Designing a minibinder against a TonB C-terminal domain protein

A loop tyrosine, flanked by two glutamines and lying beside a set of strands, marks the site on our target, a TonB C-terminal domain-containing protein from Chitinophagaceae. Every structure and binding effect here is predicted; none is measured.

Target sequence: MQLVAQRKIRTLFFLLMLAGGGTAFAQQNDSVYVRVDSFPLNTGDLAFNAALDDPGFTVCNSKIVFQYYNTGSYYKQHKREIEHYFKNSYKPVVDPAGGNGYLTIRFIINCSGQTGRFRVYELNTQYQPVKFDPRIASRLLKLTKELRGWQPAVYKDKNYDSYQYITFKLNKGGIACVLP

Starting binder, 71 residues: SKDAEILMKRLKKKVKEGNFDLLGVIIRIFANPPDDASKEDIQKRKDFVLKHKDFFFKYGFEDQYNSVVNL

Predicted starting complex, target first:
């Protein structure tokens, strides 16, 4: 389950107004729901950071941002397409001494399907923080920023913002697989 | 294992500092193994979360914990 620290299910559909919207749990919807106590907002927050973020990207309602697992299985439905995109487009950084592990990009898909607030987390094969060759992150981040066709989270016929994650399993600087 | 203990110690340290980002990334990776993950890898992920159930529940990762247990 994922994702759910912020919304089972399959995207891209649509769930919860959550705190603001009425909430509650009200809505154990098939597609999307919010679990008020399942994930602290602080761990979900992607606050604006002027050093990192495009100031033109806006969050539609910062009090109601869905976790991808609450918006259904949107990413899982498109897994093969997304994996093909990255594998075809990414020019590997050959790094035989490093570049093994996991690179996760976390970001927001806003209520208009635009993406922003990207954050990169790099882990070795023992799941400890590391720094890979910075060209790995920069190339994957650029491709992630260029990916289009994201569907906004939908709940009770309204569009909302949602958190999304893409994890790249890396082998010597190349993509072994893309995880949901 | 020693790697698992180091990971848990780091997770505990980060959450004590009010930073849940690493925890969120880790449990998500564990819940979504590669298609070719070995049975041994799957069991290591299960063992890890089973050993530390109270921690995952305390910090609101019950659903992800259950996803890992049910791999």
């Amino acid at each position: 389950m994922q994702l759910v620290a912020q919304r089972k299910i399959r995207t891209l559909f649509f769930l919860l107004m959550l705190a603001g919207g009425g909430t509650a749990f009200a809505q154990q919807n098939d597609s999307v729901y919010v679990r008020v106590d399942s994930f602290p907002l602080n761990t979900g927050d992607l606050a604006f950071n002027a050093a990192l973020d495009d100031p033109g990207f806006t969050v539609c309602n910062s009090k109601i941002v869905f976790q991808y697992y609450n918006t259904g299985s949107y990413y899982k439905q498109h897994k093969r397409e997304i994996e093909h995109y990255f594998k075809n487009s990414y020019k590997p950084v050959v790094d035989p001494a490093g570049g093994n592990g996991y690179l996760t990009i976390r970001f927001i898909i806003n209520c208009s399907g635009q993406t922003g607030r990207f954050r990169v987390y790099e882990l070795n094969t023992q799941y400890q923080p590391v720094k890979f060759d910075p060209r790995i992150a920069s190339r994957l981040l650029k491709l992630t920023k260029e990916l289009r066709g994201w569907q906004p989270a939908v709940y009770k016929d309204k569009n909302y913002d949602s958190y999304q994650y893409i994890t790249f399993k890396l082998n010597k600087g190349g993509i072994a697989c893309v995880l949901p | 294992s020693k790697d698992a203990e180091i990971l848990m110690k780091r997770l505990k340290k980060k959450v004590k500092e009010g930073n849940f980002d690493l925890l969120g990334v880790i449990i998500r990776i564990f819940a979504n193994p590669p298609d070719d993950a070995s049975k041994e890898d799957i069991q290591k992920r299960k063992d890890f979360v089973l050993k530390h159930k109270d921690f995952f529940f305390k910090y609101g990762f019950e659903d992800q914990y259950n996803s890992v247990v049910n791999l």

Substitutions are always in the binder. Each variant is compared with the parent sequence, the best design so far, which stays in place unless a variant improves on it.

Q: Is the N32D, Q64Y variant predicted to bind worse than the parent sequence?

A: No, they're comparable. Loop residue D32 keeps the contact with target P180 and adds a hydrogen bond to target Y165, while Y64 in helix 4 only grazes the target. The pose shifts, bringing binder R28 near target R106, and these like charges may offset the new bond.

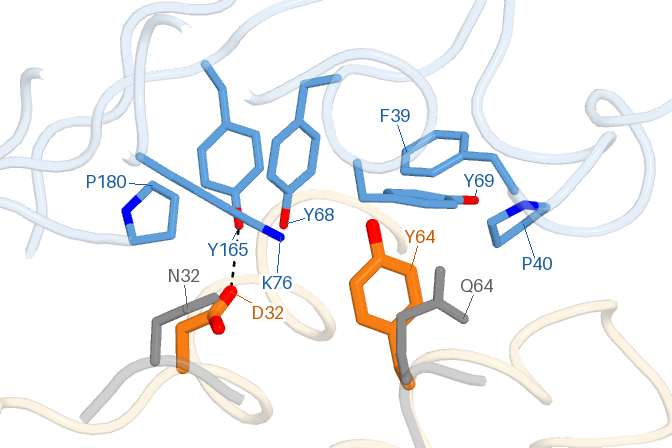
N32D and Q64Y with target Y68, Y69, Y165 and P180, showing old side chains in gray, new ones in orange and target residues in blue. The close-ups each come from a single predicted structure, whose polar contacts are dashed; a bond that most other predictions lack is treated as absent in the text.

Q: What happens to predicted binding if we go with K14Y and V25I?

A: It improves, and both are carried forward. In helix 1, K14 has no lasting target contact, whereas Y14 brushes target Y127 and P129. In helix 2, I25 rests on target T104 and Y121 as valine does, perhaps filling the space better. The binder also shifts, bringing its G60 and F61 against target N42. Neither substitution can take sole credit.

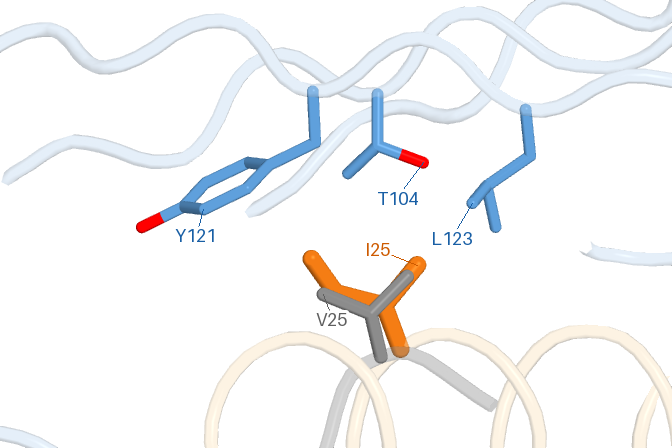
V25I beside target T104, Y121 and L123.

Q: What would you expect M8L to do to binding strength, if anything?

A: Probably strengthen it, so L8 joins the parent sequence. Neither side chain at this helix 1 position makes steady contact with the target. Nearby binder I6 gains packing against target Q126, suggesting an indirect effect on how the helix sits.

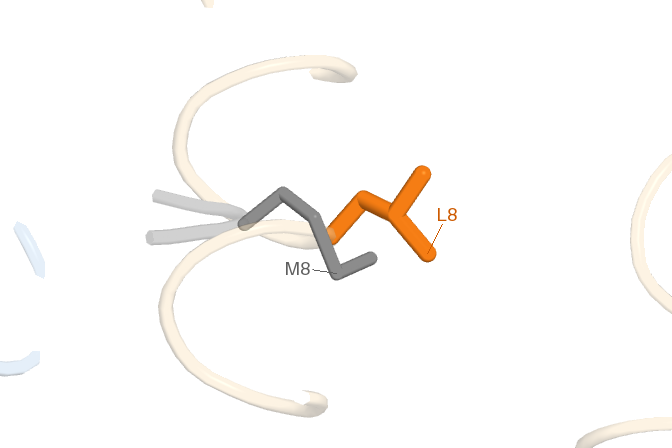
M8L, with no target residue close enough to draw.

Q: Does the N32W, P33T variant weaken or strengthen the modelled association?

A: It weakens it. W32 extends the loop's contact from target P180 to C177 and L179, but T33 loses proline's light touch on target L179, and binder P34 leaves target C177. Either the bulky tryptophan or the loss of a rigid proline may unsettle the loop.

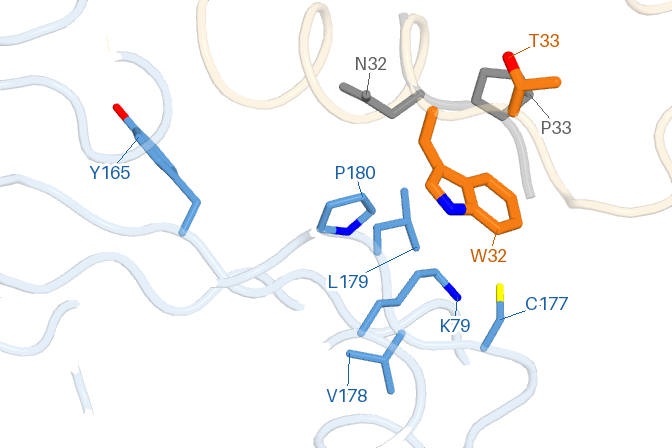
N32W and P33T near target C177, L179 and P180.

Q: Is R10N expected to bind worse than the parent sequence?

A: Yes, worse. From helix 1, R10 hydrogen-bonds to the backbone of target Q126 and lies along target Y127 and Q128. Asparagine seems too short for this and only skims them. Binder Y14 also loses the hydrogen bond it makes to the target Y127 backbone in the parent sequence.

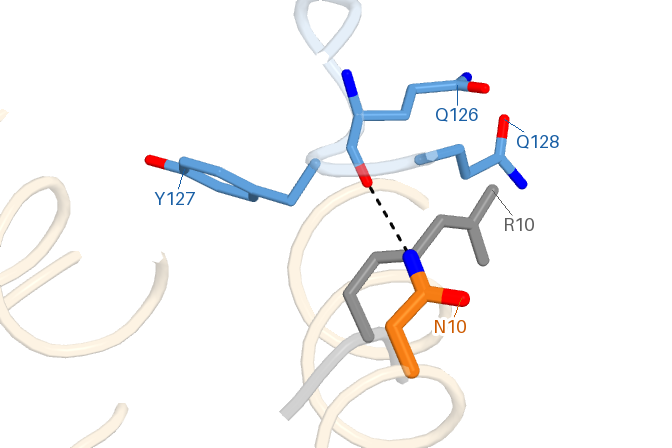
R10N beside target Q126, Y127 and Q128.

Q: What happens to computed binding with V15A and K51E?

A: Nothing really; it's roughly unchanged. Position 15 in helix 1 and position 51 in helix 3 have no persistent target contact before or after, which may be why even a charge reversal is tolerated.

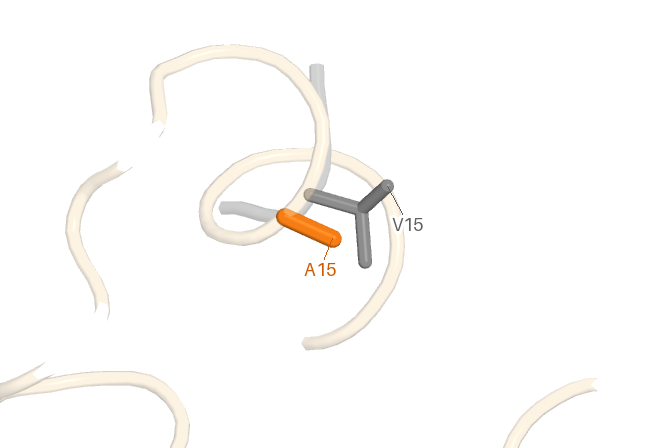
V15A, with no target residue near enough to show.

Q: What would you expect F61Y to do to binding strength?

A: Probably nothing. F61 in helix 4 lies against target N42, while Y61, in a shifted pose, just brushes target T43. That particular packing contact appears dispensable.

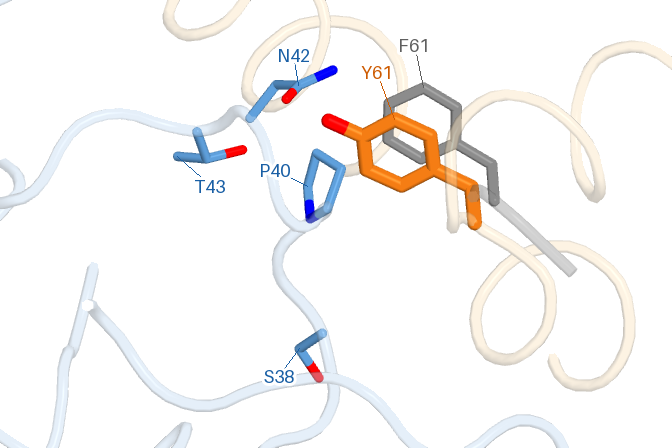
F61Y near target P40, N42 and T43.

Q: Does the D3E, F61Y variant weaken or strengthen the predicted association?

A: It does neither. Position 3 in helix 1 stays acidic and has no stable target contact with either side chain. Tyrosine at 61 again gives up the packing against target N42 without apparent cost.

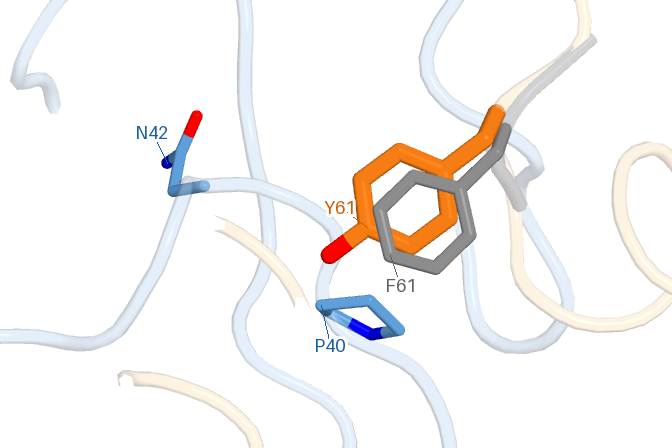
F61Y with target P40 and N42.

Q: Is I29Q predicted to bind worse than the parent sequence?

A: Yes, far worse. I29 in helix 2 sits against Y102 and T167 on the target's strands. The variant yields no reliable pose, so its contacts are unknown. A polar amide plausibly makes a poor replacement for hydrophobic packing here.

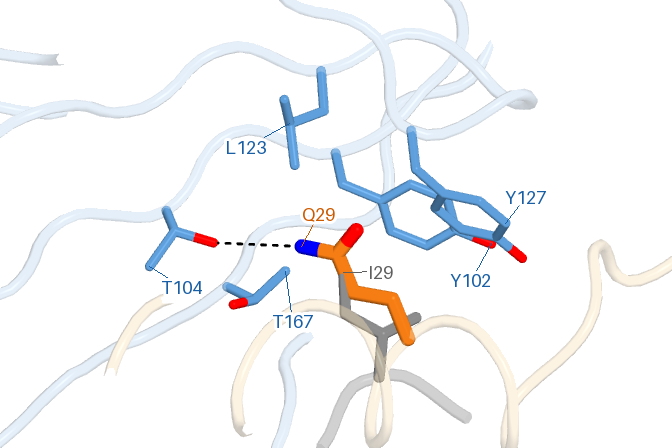
I29Q among target Y102, L123, Y127 and T167.

Q: What happens to modelled binding if we go with Y14E and N32V?

A: It gets much weaker. E14 loses tyrosine's hydrogen bond to the target Y127 backbone. Binder R10 moves its bond from the backbone of target Q126 to that of Y127, and binder L22 leaves target P129. V32 still meets target P180, so position 14 is the likelier cause, though the pair cannot establish that.

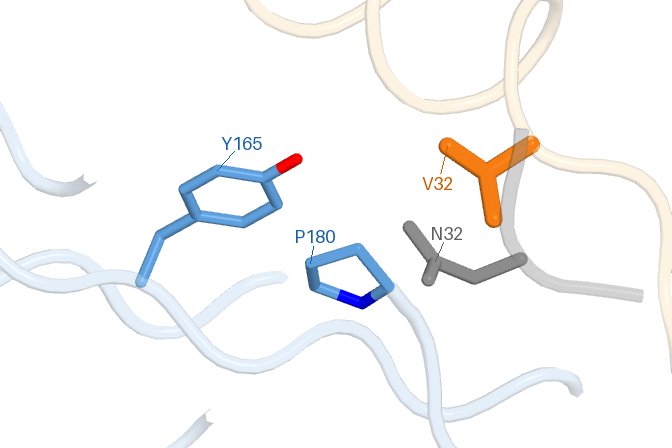
N32V beside target Y165 and P180.

Q: What would you expect D21S and I26R together to do to binding?

A: Probably weaken it greatly. In helix 2, D21 forms a salt bridge with target R106 and hydrogen bonds with target Y121 and the G44 backbone, while I26 presses against target Y127. The variant adopts a different pose, with S21 bonding to target Q67 and R26 scarcely meeting target Y127. Losing the charged anchor and putting a charge in a hydrophobic contact could both hurt.

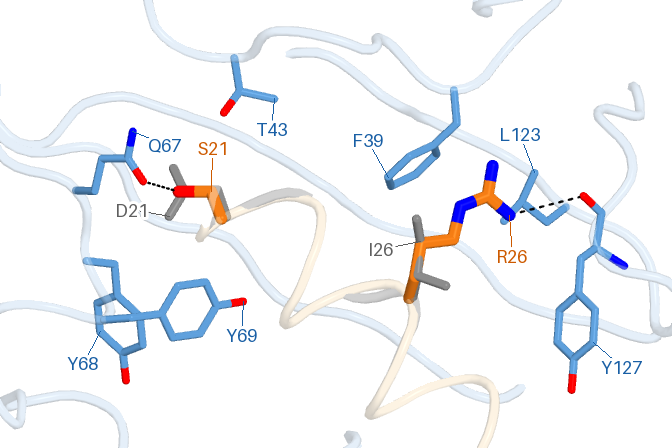
D21S and I26R, with the old binder laid onto the new pose, near target Q67, L123 and Y127.

Q: Does L7V weaken or strengthen the computed association?

A: It weakens it. Both side chains reach target Y127 from helix 1, and binder I29 even gains contact with that ring, so the contacts alone don't explain the loss. Valine is shorter and less suited to helices, and either property might matter.

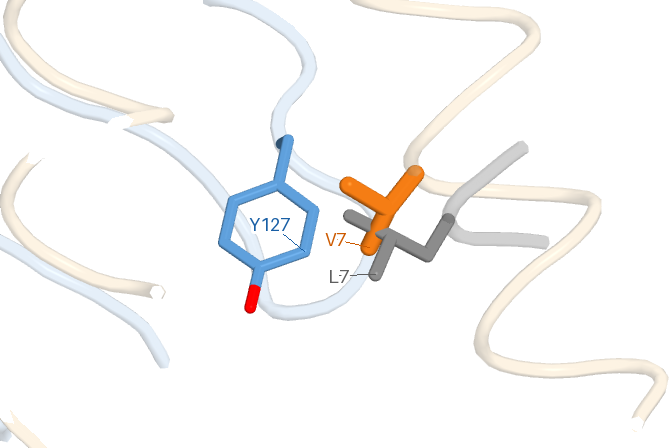
L7V beside target Y127.

Q: Is F61L expected to bind worse than the parent sequence?

A: Yes, worse. Leucine loses the packing against target N42 as the pose shifts. Since tyrosine loses it too without penalty, an aromatic ring here may instead help support the binder's own shape.

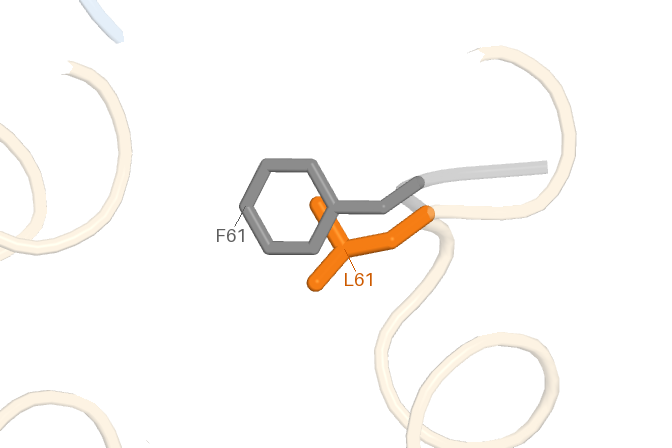
F61L, with the old binder laid onto the new pose and no target residue close enough to draw.

Q: What happens to predicted binding with I29V?

A: It gets much weaker. Valine keeps the contact with target Y102 but no longer reaches target T167. The side chain is only one carbon smaller, suggesting that this spot needs a close fit as well as hydrophobicity.

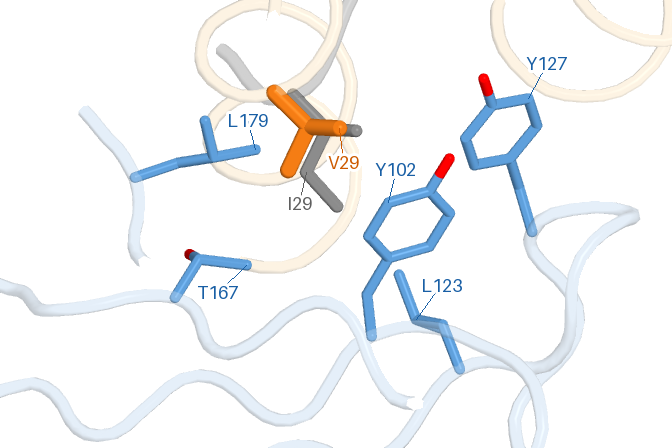
I29V among target Y102, L123, T167 and L179.

Q: What would you expect Y14L and N66K to do to binding strength?

A: Probably weaken it. Leucine has no hydroxyl to bond with the target Y127 backbone, and binder I6 slips off target Q126. Position 66 in helix 4 has no steady target contact either way, which points toward position 14 without proving it responsible.

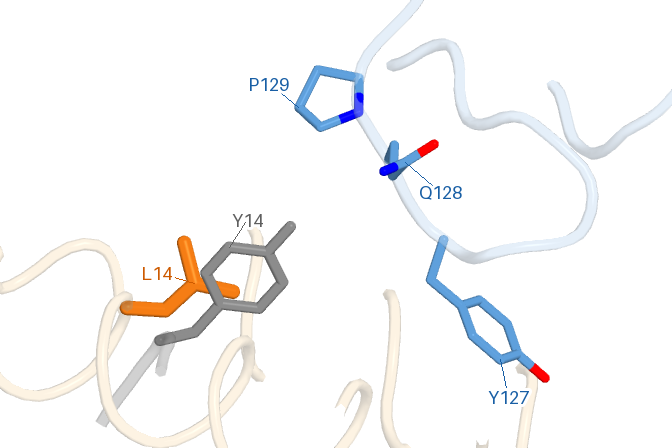
Y14L near target Y127, Q128 and P129.

Q: Does G60N weaken or strengthen the modelled association?

A: Neither. This loop position hydrogen-bonds to target N42 through the backbone, and asparagine preserves the bond, so its side chain seems to be accommodated.

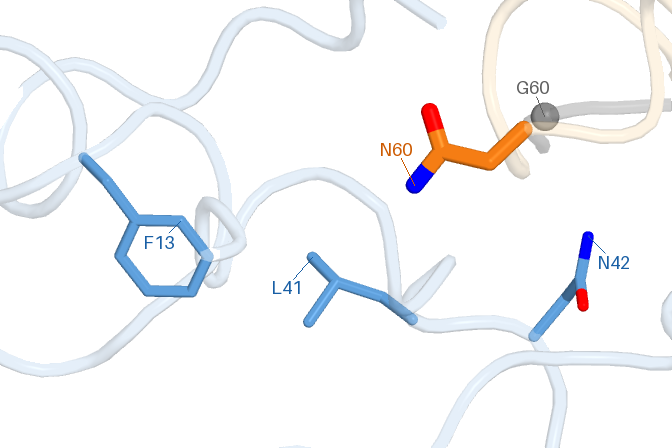
G60N near target L41 and N42.

Q: Is the R10N, G60I variant predicted to bind worse than the parent sequence?

A: Yes, far worse. N10 again loses arginine's hold on the target loop around Y127, and I60 loses the backbone bond to target N42. The drop exceeds that of R10N alone, suggesting that branched isoleucine resists a loop shape that glycine and asparagine allow.

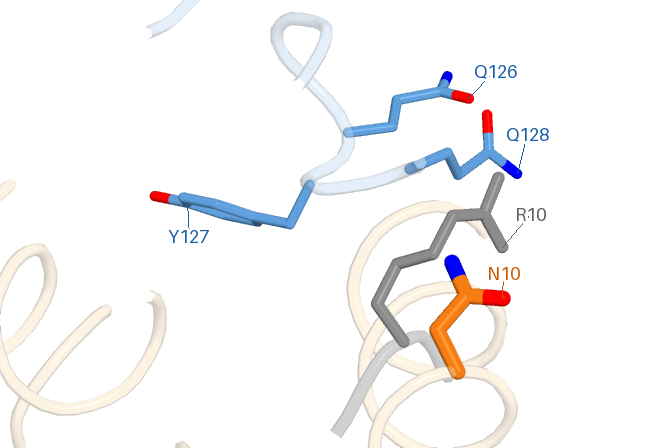
R10N with target Q126, Y127 and Q128.

The best design carries K14Y, V25I and M8L. It is predicted to bind far better than the starting binder, with a confidently modelled interface.

Final sequence: SKDAEILLKRLKKYVKEGNFDLLGIIIRIFANPPDDASKEDIQKRKDFVLKHKDFFFKYGFEDQYNSVVNL

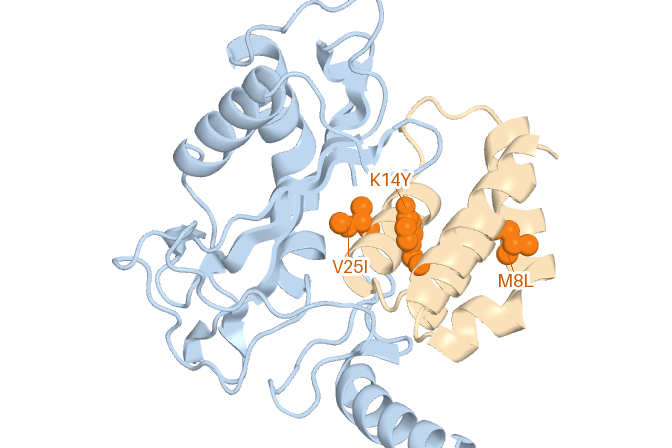
The whole final complex, with the target in pale blue, the binder in pale orange and side chains that differ from the start as orange spheres.

Against the target's strands, the predictions favor closely fitting hydrophobic side chains on binder helix 2. Isoleucine at 29 spans target Y102 and T167, and both smaller valine and polar glutamine fare badly there. Isoleucine at 25 and 26 and an aspartate at 21, paired with target R106, also look favorable, although that evidence comes from double substitutions.

Around target Y127, the predictions favor leucine at binder position 7 and side chains that can bond to the loop's backbone: arginine at 10 and probably tyrosine at 14. Leucine at 8 appears to help indirectly. Near target N42, they favor glycine or asparagine at binder position 60 and an aromatic ring at 61. They argue against shortening the side chains at 7, 10 and 29, putting polar groups into the hydrophobic contacts, or combining extra bulk at 32 with the loss of proline at 33.